Side-chain swaps in a minibinder against a Clostridium tetratricopeptide repeat protein

The target was a tetratricopeptide repeat protein from Clostridium, possibly a single domain of it. The site lay mainly on its helices, with contributions from loops.

Target sequence: MEKLILDNELSKVIHDLMHESNKEYNEGKYDKVIEILKKAWLKLPNPKENYSESYHLAQSICEAYILINNFEEAKKWSNEFSRCATFRIDSGERYFLAAKVLFGLERFDMAQKYFAVANKMSDGRCFEDEDDKYINFFKKSIIKD

Starting minibinder, 63 residues: MSVLEALRLAGLKPAAYRARIRKRKSDGEEERYYILYFRDEDGDETEHTITDEALRAAAARAQ

The predicted pose of the binder on its target:
């Protein structure tokens, strides 16, 4: 996948929007986070997936949709995230994010499978700093097996 | 003090950052933290996490 770099002017606009979204996140205003990040997404040139910003934007939009329990929209953005550039060795982030969405959709068989892949790829680190409900679900699911 | 100002004072220049909230293991209270993304000359990103408390302490020491 070819890495593309935003020109300085566009980079500043997009990163200012990302910063503003972080301020709204700290205030718990996740609907505002989504609104702001979608503005930034629309400003990305095509192919969007080749800019590192697309990775961060898609991941953050998906996470915000999870936080407001809109799992249908979160599913769309987890798919976008899976298409975006990665600038490091894959540690299962795509599988973990998709697993959280599937968990929210109550697709528990699929969620378990995706959590298992992410757990293996991350050596168990994917559950760190996440809501305990996900690791508790995963632990119960493997005991039943 | 804003997060950007604290980052500047702490001498941290990430290419991007994400605000996050987690449950602190010591007392179960929510704590704010940031995932900082640093881009090298090849365009590869590494990440580092820092709590809001630690970031602001580092900024205060730099003043």
């Amino acid at each position: 996948m070819e890495k593309l770099i935003l020109d300085n002017e566009l980079s500043k606009v997009i990163h200012d929007l990302m910063h503003e979204s972080n301020k709204e996140y700290n205030e718990g205003k996740y609907d505002k986070v989504i609104e702001i990040l979608k503005k930034a997404w629309l400003k990305l040139p095509n192919p969007k997936e080749n800019y590192s910003e697309s990775y961060h934007l898609a991941q953050s939009i998906c996470e915000a949709y999870i936080l407001i329990n809109n799992f249908e929209e979160a599913k769309k953005w987890s798919n976008e995230f899976s298409r975006c550039a990665t600038f490091r060795i894959d540690s299962g982030e795509r599988y973990f994010l998709a697993a959280k969405v599937l968990f929210g959709l109550e697709r528990f068989d699929m969620a378990q499978k995706y959590f298992a892949v992410a757990n293996k790829m991350s050596d168990g680190r994917c559950f760190e700093d996440e809501d305990d409900k996900y690791i508790n679900f995963f632990k119960k699911s493997i005991i039943k097996d | 003090m804003s997060v950007l100002e604290a980052l500047r004072l702490a001498g941290l220049k990430p290419a991007a950052y994400r605000a996050r909230i987690r449950k602190r293991k010591s007392d179960g209270e929510e704590e704010r933290y940031y995932i900082l993304y640093f881009r090298d000359e090849d365009g590869d990103e590494t990440e580092h996490t820092i709590t809001d408390e630690a970031l602001r302490a580092a900024a205060a020491r730099a003043q």

The binder's first strand lay along target H15, H19, N22 and Y25, and its side chains reached target Q59, D129 and E130. Its second and third strands met target K3, N26, E53 and H56. All structures and outcomes described here were predicted by computation, and none was tested experimentally. Each variant was made from, and compared with, the best design at that point, called the incumbent. Residues belong to the binder unless marked as the target's.

(1) With R20E and I21V, the binder was expected to bind far less tightly. In the first strand, R20 had formed a salt bridge with target E130 while lying near target K100, and I21 had rested against target Y25. The variant could not be placed reliably. Charge reversal beside E130 was a plausible cause, although the swaps were not tried separately.

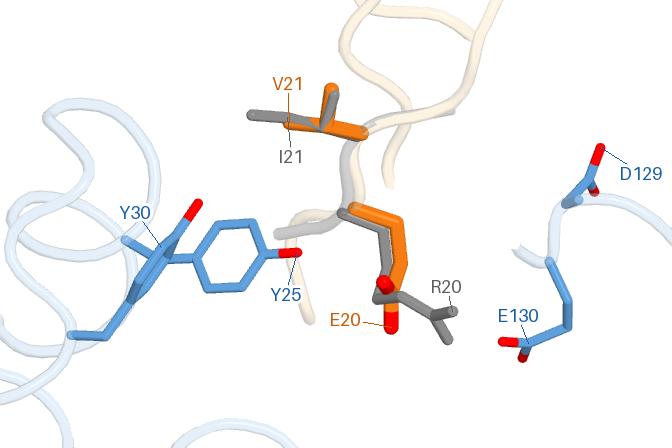
R20E and I21V overlaid on the incumbent's pose near target Y25, Y30, D129 and E130, with old side chains gray, new ones orange and target residues blue. Each close-up shows one of several predicted models, with close polar atoms joined by dashes; the discussion ignores those that don't recur across predictions.

(2) The R39K and G43W variant looked, in the model, like a much worse binder than the incumbent. R39, in the second strand, had paired with target E53, and G43, in the third, had grazed target K3. No dependable binding mode emerged. Lysine keeps the charge but lacks arginine's broad hydrogen-bonding group, and tryptophan adds bulk while restricting the backbone, so either could have been responsible.

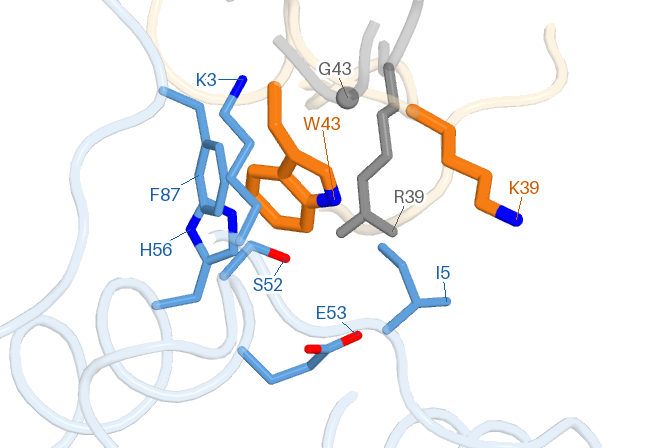
R39K and G43W overlaid on the incumbent's pose near target K3, E53 and H56.

(3) R18M was predicted to weaken affinity greatly. The first-strand arginine had lain against target Q59 and hydrogen-bonded to it and to target S60, whereas methionine leaned on target M18. R20 traded its salt bridge with target E130 for a hydrogen bond to target S60, and Y34 lost its bond to target N26. Nonpolar contact apparently could not replace the polar network.

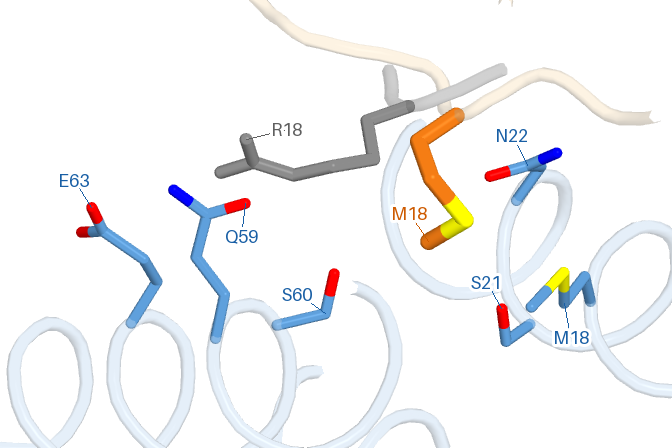
R18M with target M18, Q59, S60 and E63.

(4) For the V3L and E45A variant, binding was expected to be far weaker than the incumbent's. V3, in the first helix, had only brushed target N26, while third-strand E45 had hydrogen-bonded to target H56. The resulting complex was too uncertain to interpret. Alanine cannot make that side-chain bond, but the larger leucine may also have contributed.

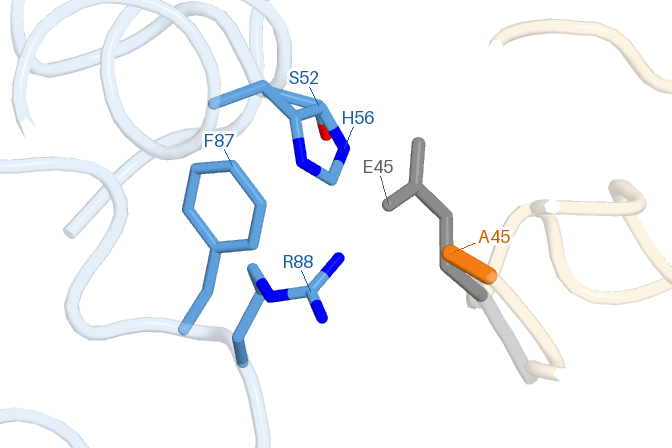
E45A with target S52, H56, F87 and R88.

(5) D42Q was computed to bind better than the incumbent. This loop residue hydrogen-bonded to target K3 through the backbone both before and after the swap, which removed a negative charge and lengthened the side chain. That unchanged contact did not explain the gain. The variant became the incumbent.

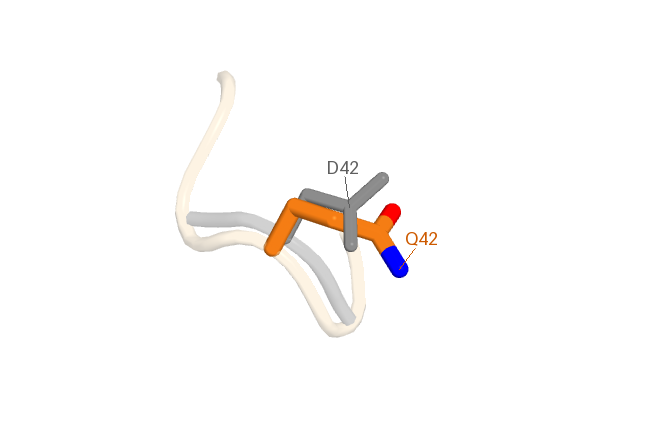
D42Q, with no target residue near enough to be drawn.

(6) With Y37H, the binder was expected to bind much less tightly. The second-strand tyrosine had lain against target H56, and with histidine the model found no convincing placement. The smaller, more polar ring probably made a poorer packing partner.

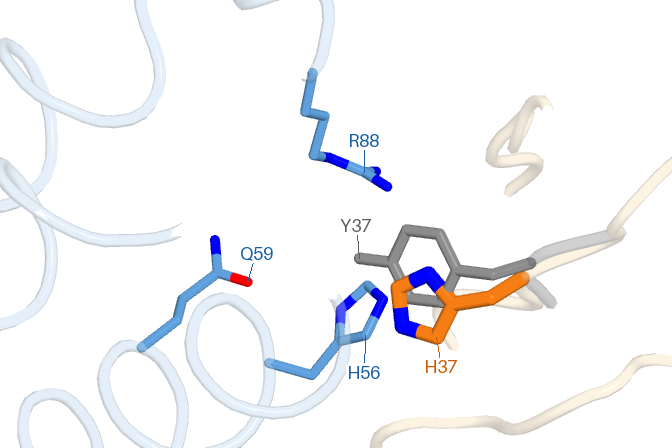
Y37H with target H56, Q59 and R88.

(7) The Y17M and R32N variant was modelled as a far worse binder. First-strand Y17 had packed against target N22 and made a backbone hydrogen bond there, and second-strand R32 had contacted target N26 and bonded to its backbone. Both replacements made only glancing contact, and Y33 came away from target D129. The pair seemed to loosen the sheet's hold, with neither swap isolated.

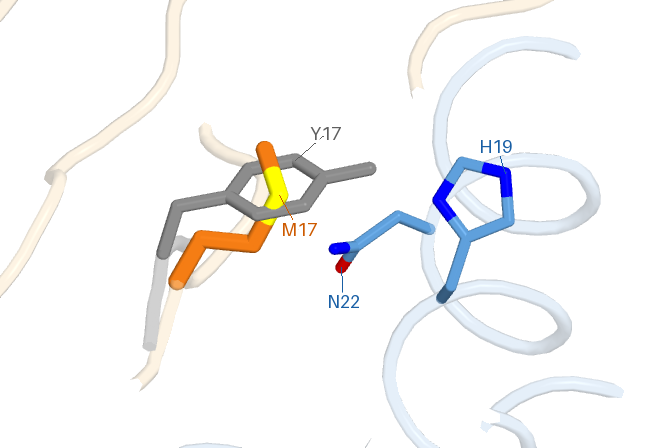
Y17M with target H19 and N22.

(8) L4F together with R22K was predicted to lower affinity sharply. L4, in the first helix, had touched target H19, and R22, in the first strand, had packed and paired with target D129. The variant had no reliable pose. A rigid ring may have fitted poorly against H19, or lysine may have engaged the carboxylate less well.

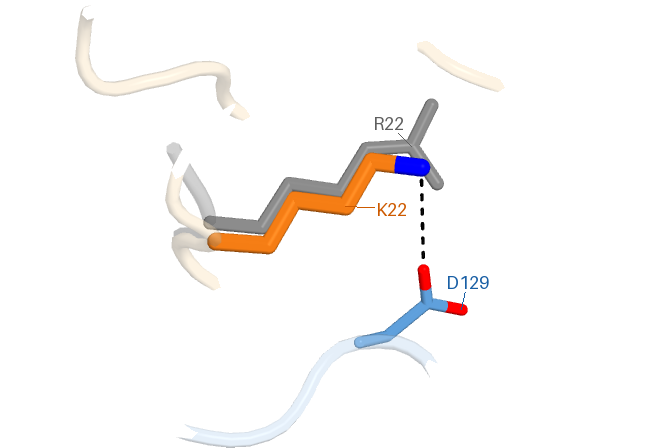
R22K with target D129.

(9) For R18T, binding was expected to fall far below the incumbent's. The arginine had packed against and hydrogen-bonded to target Q59, and without it the binder could not be positioned with confidence. Threonine is polar but uncharged and probably too short to reach. Taken with R18M, this suggested that neither polarity nor length sufficed alone.

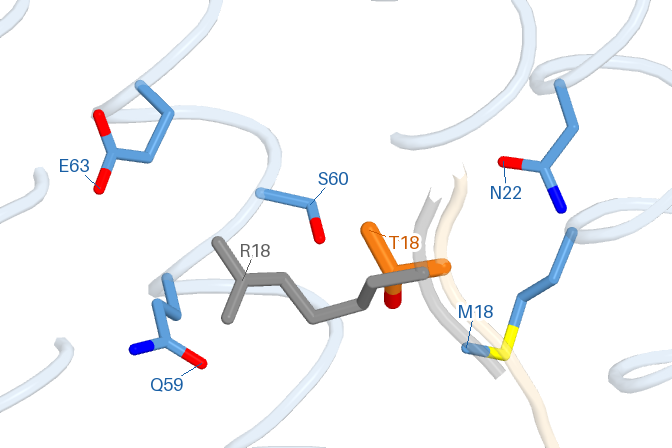
R18T with target M18, Q59, S60 and E63.

(10) The combination of E45D and E47R was computed to be much worse. In the incumbent's third strand, E45 bonded to target H56 and formed a salt bridge with target R88, while E47 lay near the like-charged target E93. No trustworthy complex was obtained. Although arginine might have complemented E93, it also brought positive charge toward target R88, and aspartate shortened the reach of position 45. Their effects could not be separated.

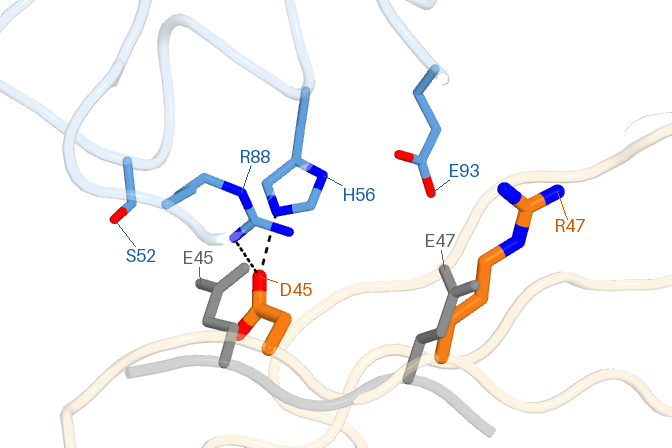
E45D and E47R with target H56, R88 and E93.

(11) With L4F and Y17Q, the binder was expected to bind far less tightly. L4 had met target H19 and Y17 had met target N22, but neither replacement kept a stable contact. The pose shifted, A19 lost its backbone bond to target N22, and R22 and Y33 stopped packing on target D129. Both swaps of Y17 had removed its ring, suggesting a packing role, though each came with another change.

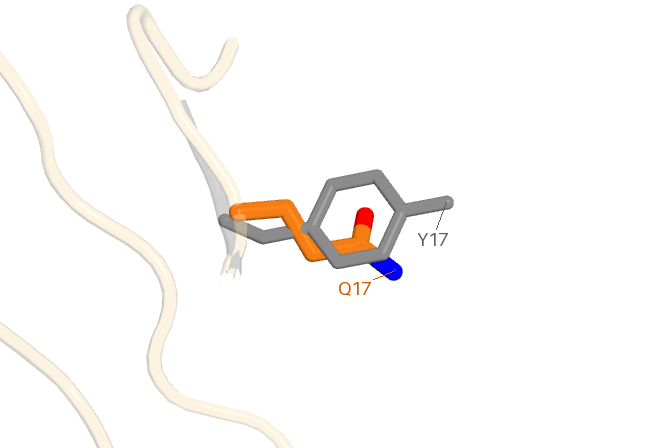
Y17Q, with the incumbent overlaid on the variant's pose and no target residue near enough to be drawn.

(12) The R18L variant looked, by prediction, like a much poorer binder. Leucine gave up the contacts with target Q59 and, like methionine, settled against target M18. A16 gained packing on target H15 and M18, but L4 left target H19 and A19 left target Y25. The position appeared to need a long, positively charged hydrogen-bond donor.

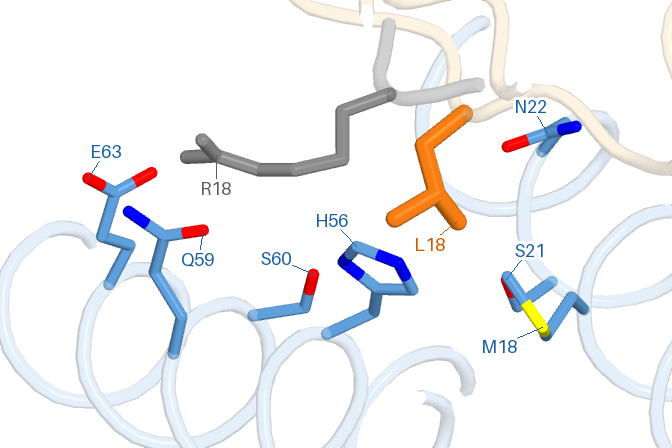
R18L with target M18, Q59, S60 and E63.

(13) D44Y was predicted to weaken affinity. The third-strand aspartate had formed a salt bridge with target K3, whereas tyrosine found no lasting partner. Q42 also lost its backbone bond to that lysine, which now lay near the like-charged R39. The acid had probably held target K3 in place.

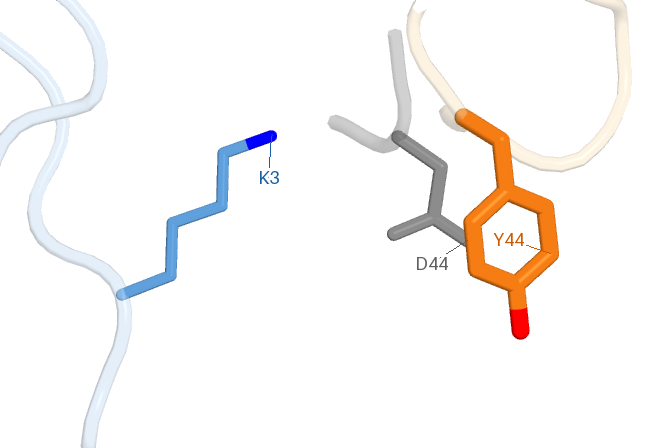
D44Y with target K3.

(14) For E45R, binding was expected to be far weaker than the incumbent's. The glutamate had linked target H56 and R88, and the variant yielded no credible pose. A likely reason was that a salt bridge had been replaced by repulsion between arginines.

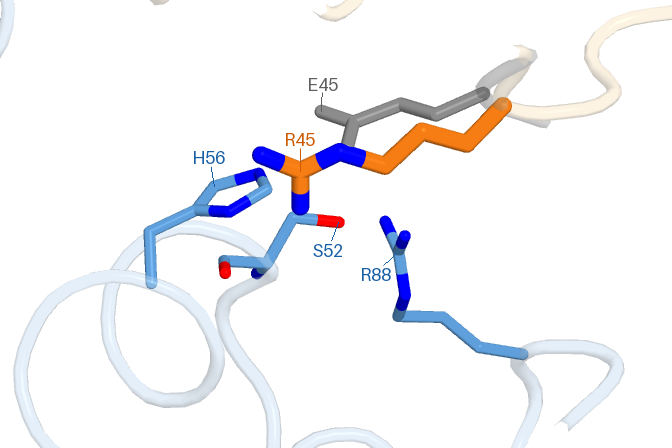
E45R overlaid on the incumbent's pose near target S52, H56 and R88.

(15) A15R was computed to be much worse than the incumbent. The first-strand alanine had made only slight contact with target H15, yet arginine left the binder's placement unresolved. So light a contact did not account for the size of the loss.

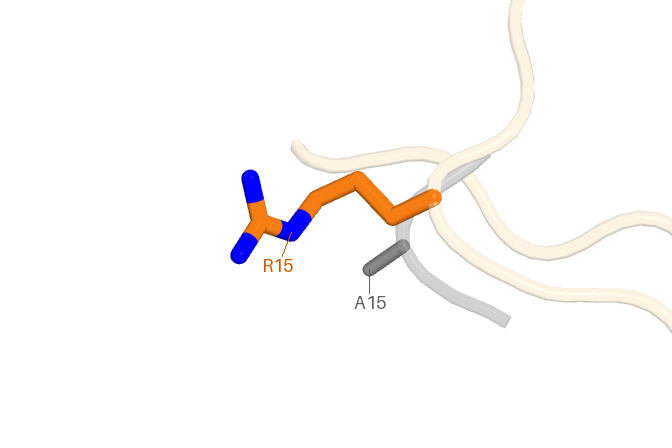
A15R, with no target residue near enough to be drawn.

(16) With A19M and I21R, the binder was expected to bind much less tightly. In the first strand, M19 kept the alanine's contacts with target N22 and Y25 and also reached target N26. R21 kept the isoleucine's packing on target Y25 and added hydrogen bonds to its backbone and to target N26. However, R32 and Y34 lost their own bonds to target N26, so the larger pair may have displaced better-placed partners.

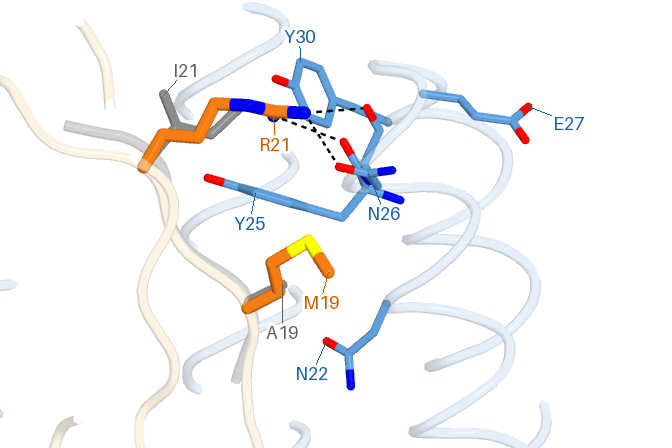
A19M and I21R with target N22, Y25 and N26.

(17) The I21A and R32H variant was modelled as a better binder than the incumbent. Where I21 had packed against target Y25, A21 made a backbone hydrogen bond to it. H32 stayed against target N26 and hydrogen-bonded to it, replacing the arginine's bond to its backbone. The more compact pair may have let the strands sit closer, but neither swap could be credited alone. Both were carried forward with D42Q.

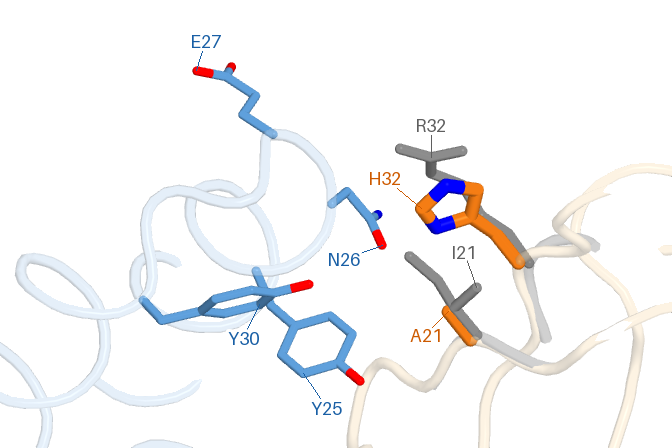
I21A and R32H with target Y25, N26, E27 and Y30.

(18) A19L was predicted to reduce affinity severely. The alanine had sat against target N22 and Y25, with a backbone hydrogen bond to the former, and the leucine variant had no well-defined pose. Consistent with the earlier pair containing A19M, there seemed to be little room for a larger side chain.

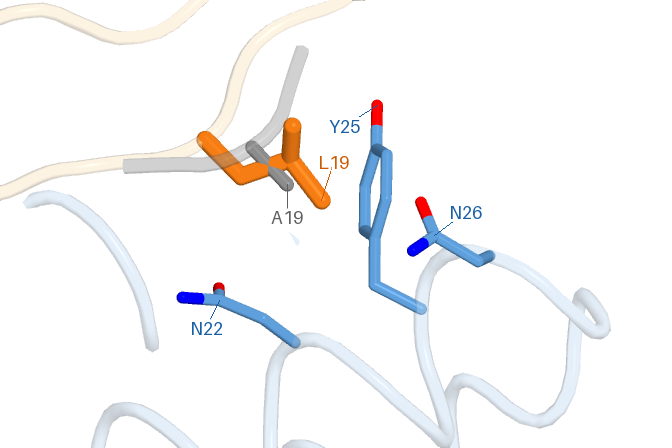
A19L with target N22, Y25 and N26.

(19) For E45Q, binding was expected to be far weaker than the incumbent's. The contacts with target H56 and R88 gave way to a complex that could not be modelled reliably. Glutamine preserves glutamate's length and can still hydrogen-bond, so the result pointed to the negative charge as important.

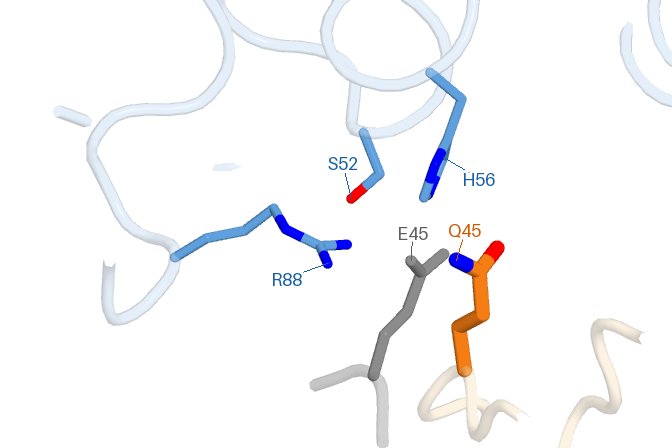
E45Q with target S52, H56 and R88.

The best design overall was variant 17, carrying I21A, R32H and D42Q. It was predicted to bind better than the starting design, with a confidently modelled interface.

Final sequence: MSVLEALRLAGLKPAAYRARARKRKSDGEEEHYYILYFRDEQGDETEHTITDEALRAAAARAQ

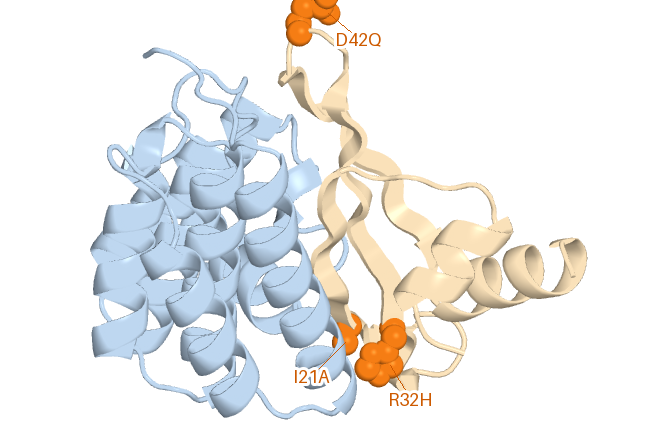
The final complex, with the target pale blue, the binder pale orange and side chains that differ from the start shown as orange spheres.

Taken together, the predictions favored a first strand lying close to the target, with backbone hydrogen bonds to target H15, N22 and Y25 and alanines at 15, 19 and 21. Single swaps supported arginine at 18 for target Q59 and S60, tyrosine at 37 against target H56, glutamate at 45 for target H56 and R88, and aspartate at 44 for target K3. Glutamine was preferred to aspartate at 42, and histidine at 32, facing target N26, was favored in combination with A21. Evidence was less direct for L4 and Y17 against target H19 and N22, and for R20, R22 and R39 opposite target E130, D129 and E53, because these were changed only in pairs. The predictions argued against bulk at 15 or 19, nonpolar or short residues at 18, and removing the negative charge at 44 or 45. They also disfavored variants whose new contacts came at the expense of the existing polar network.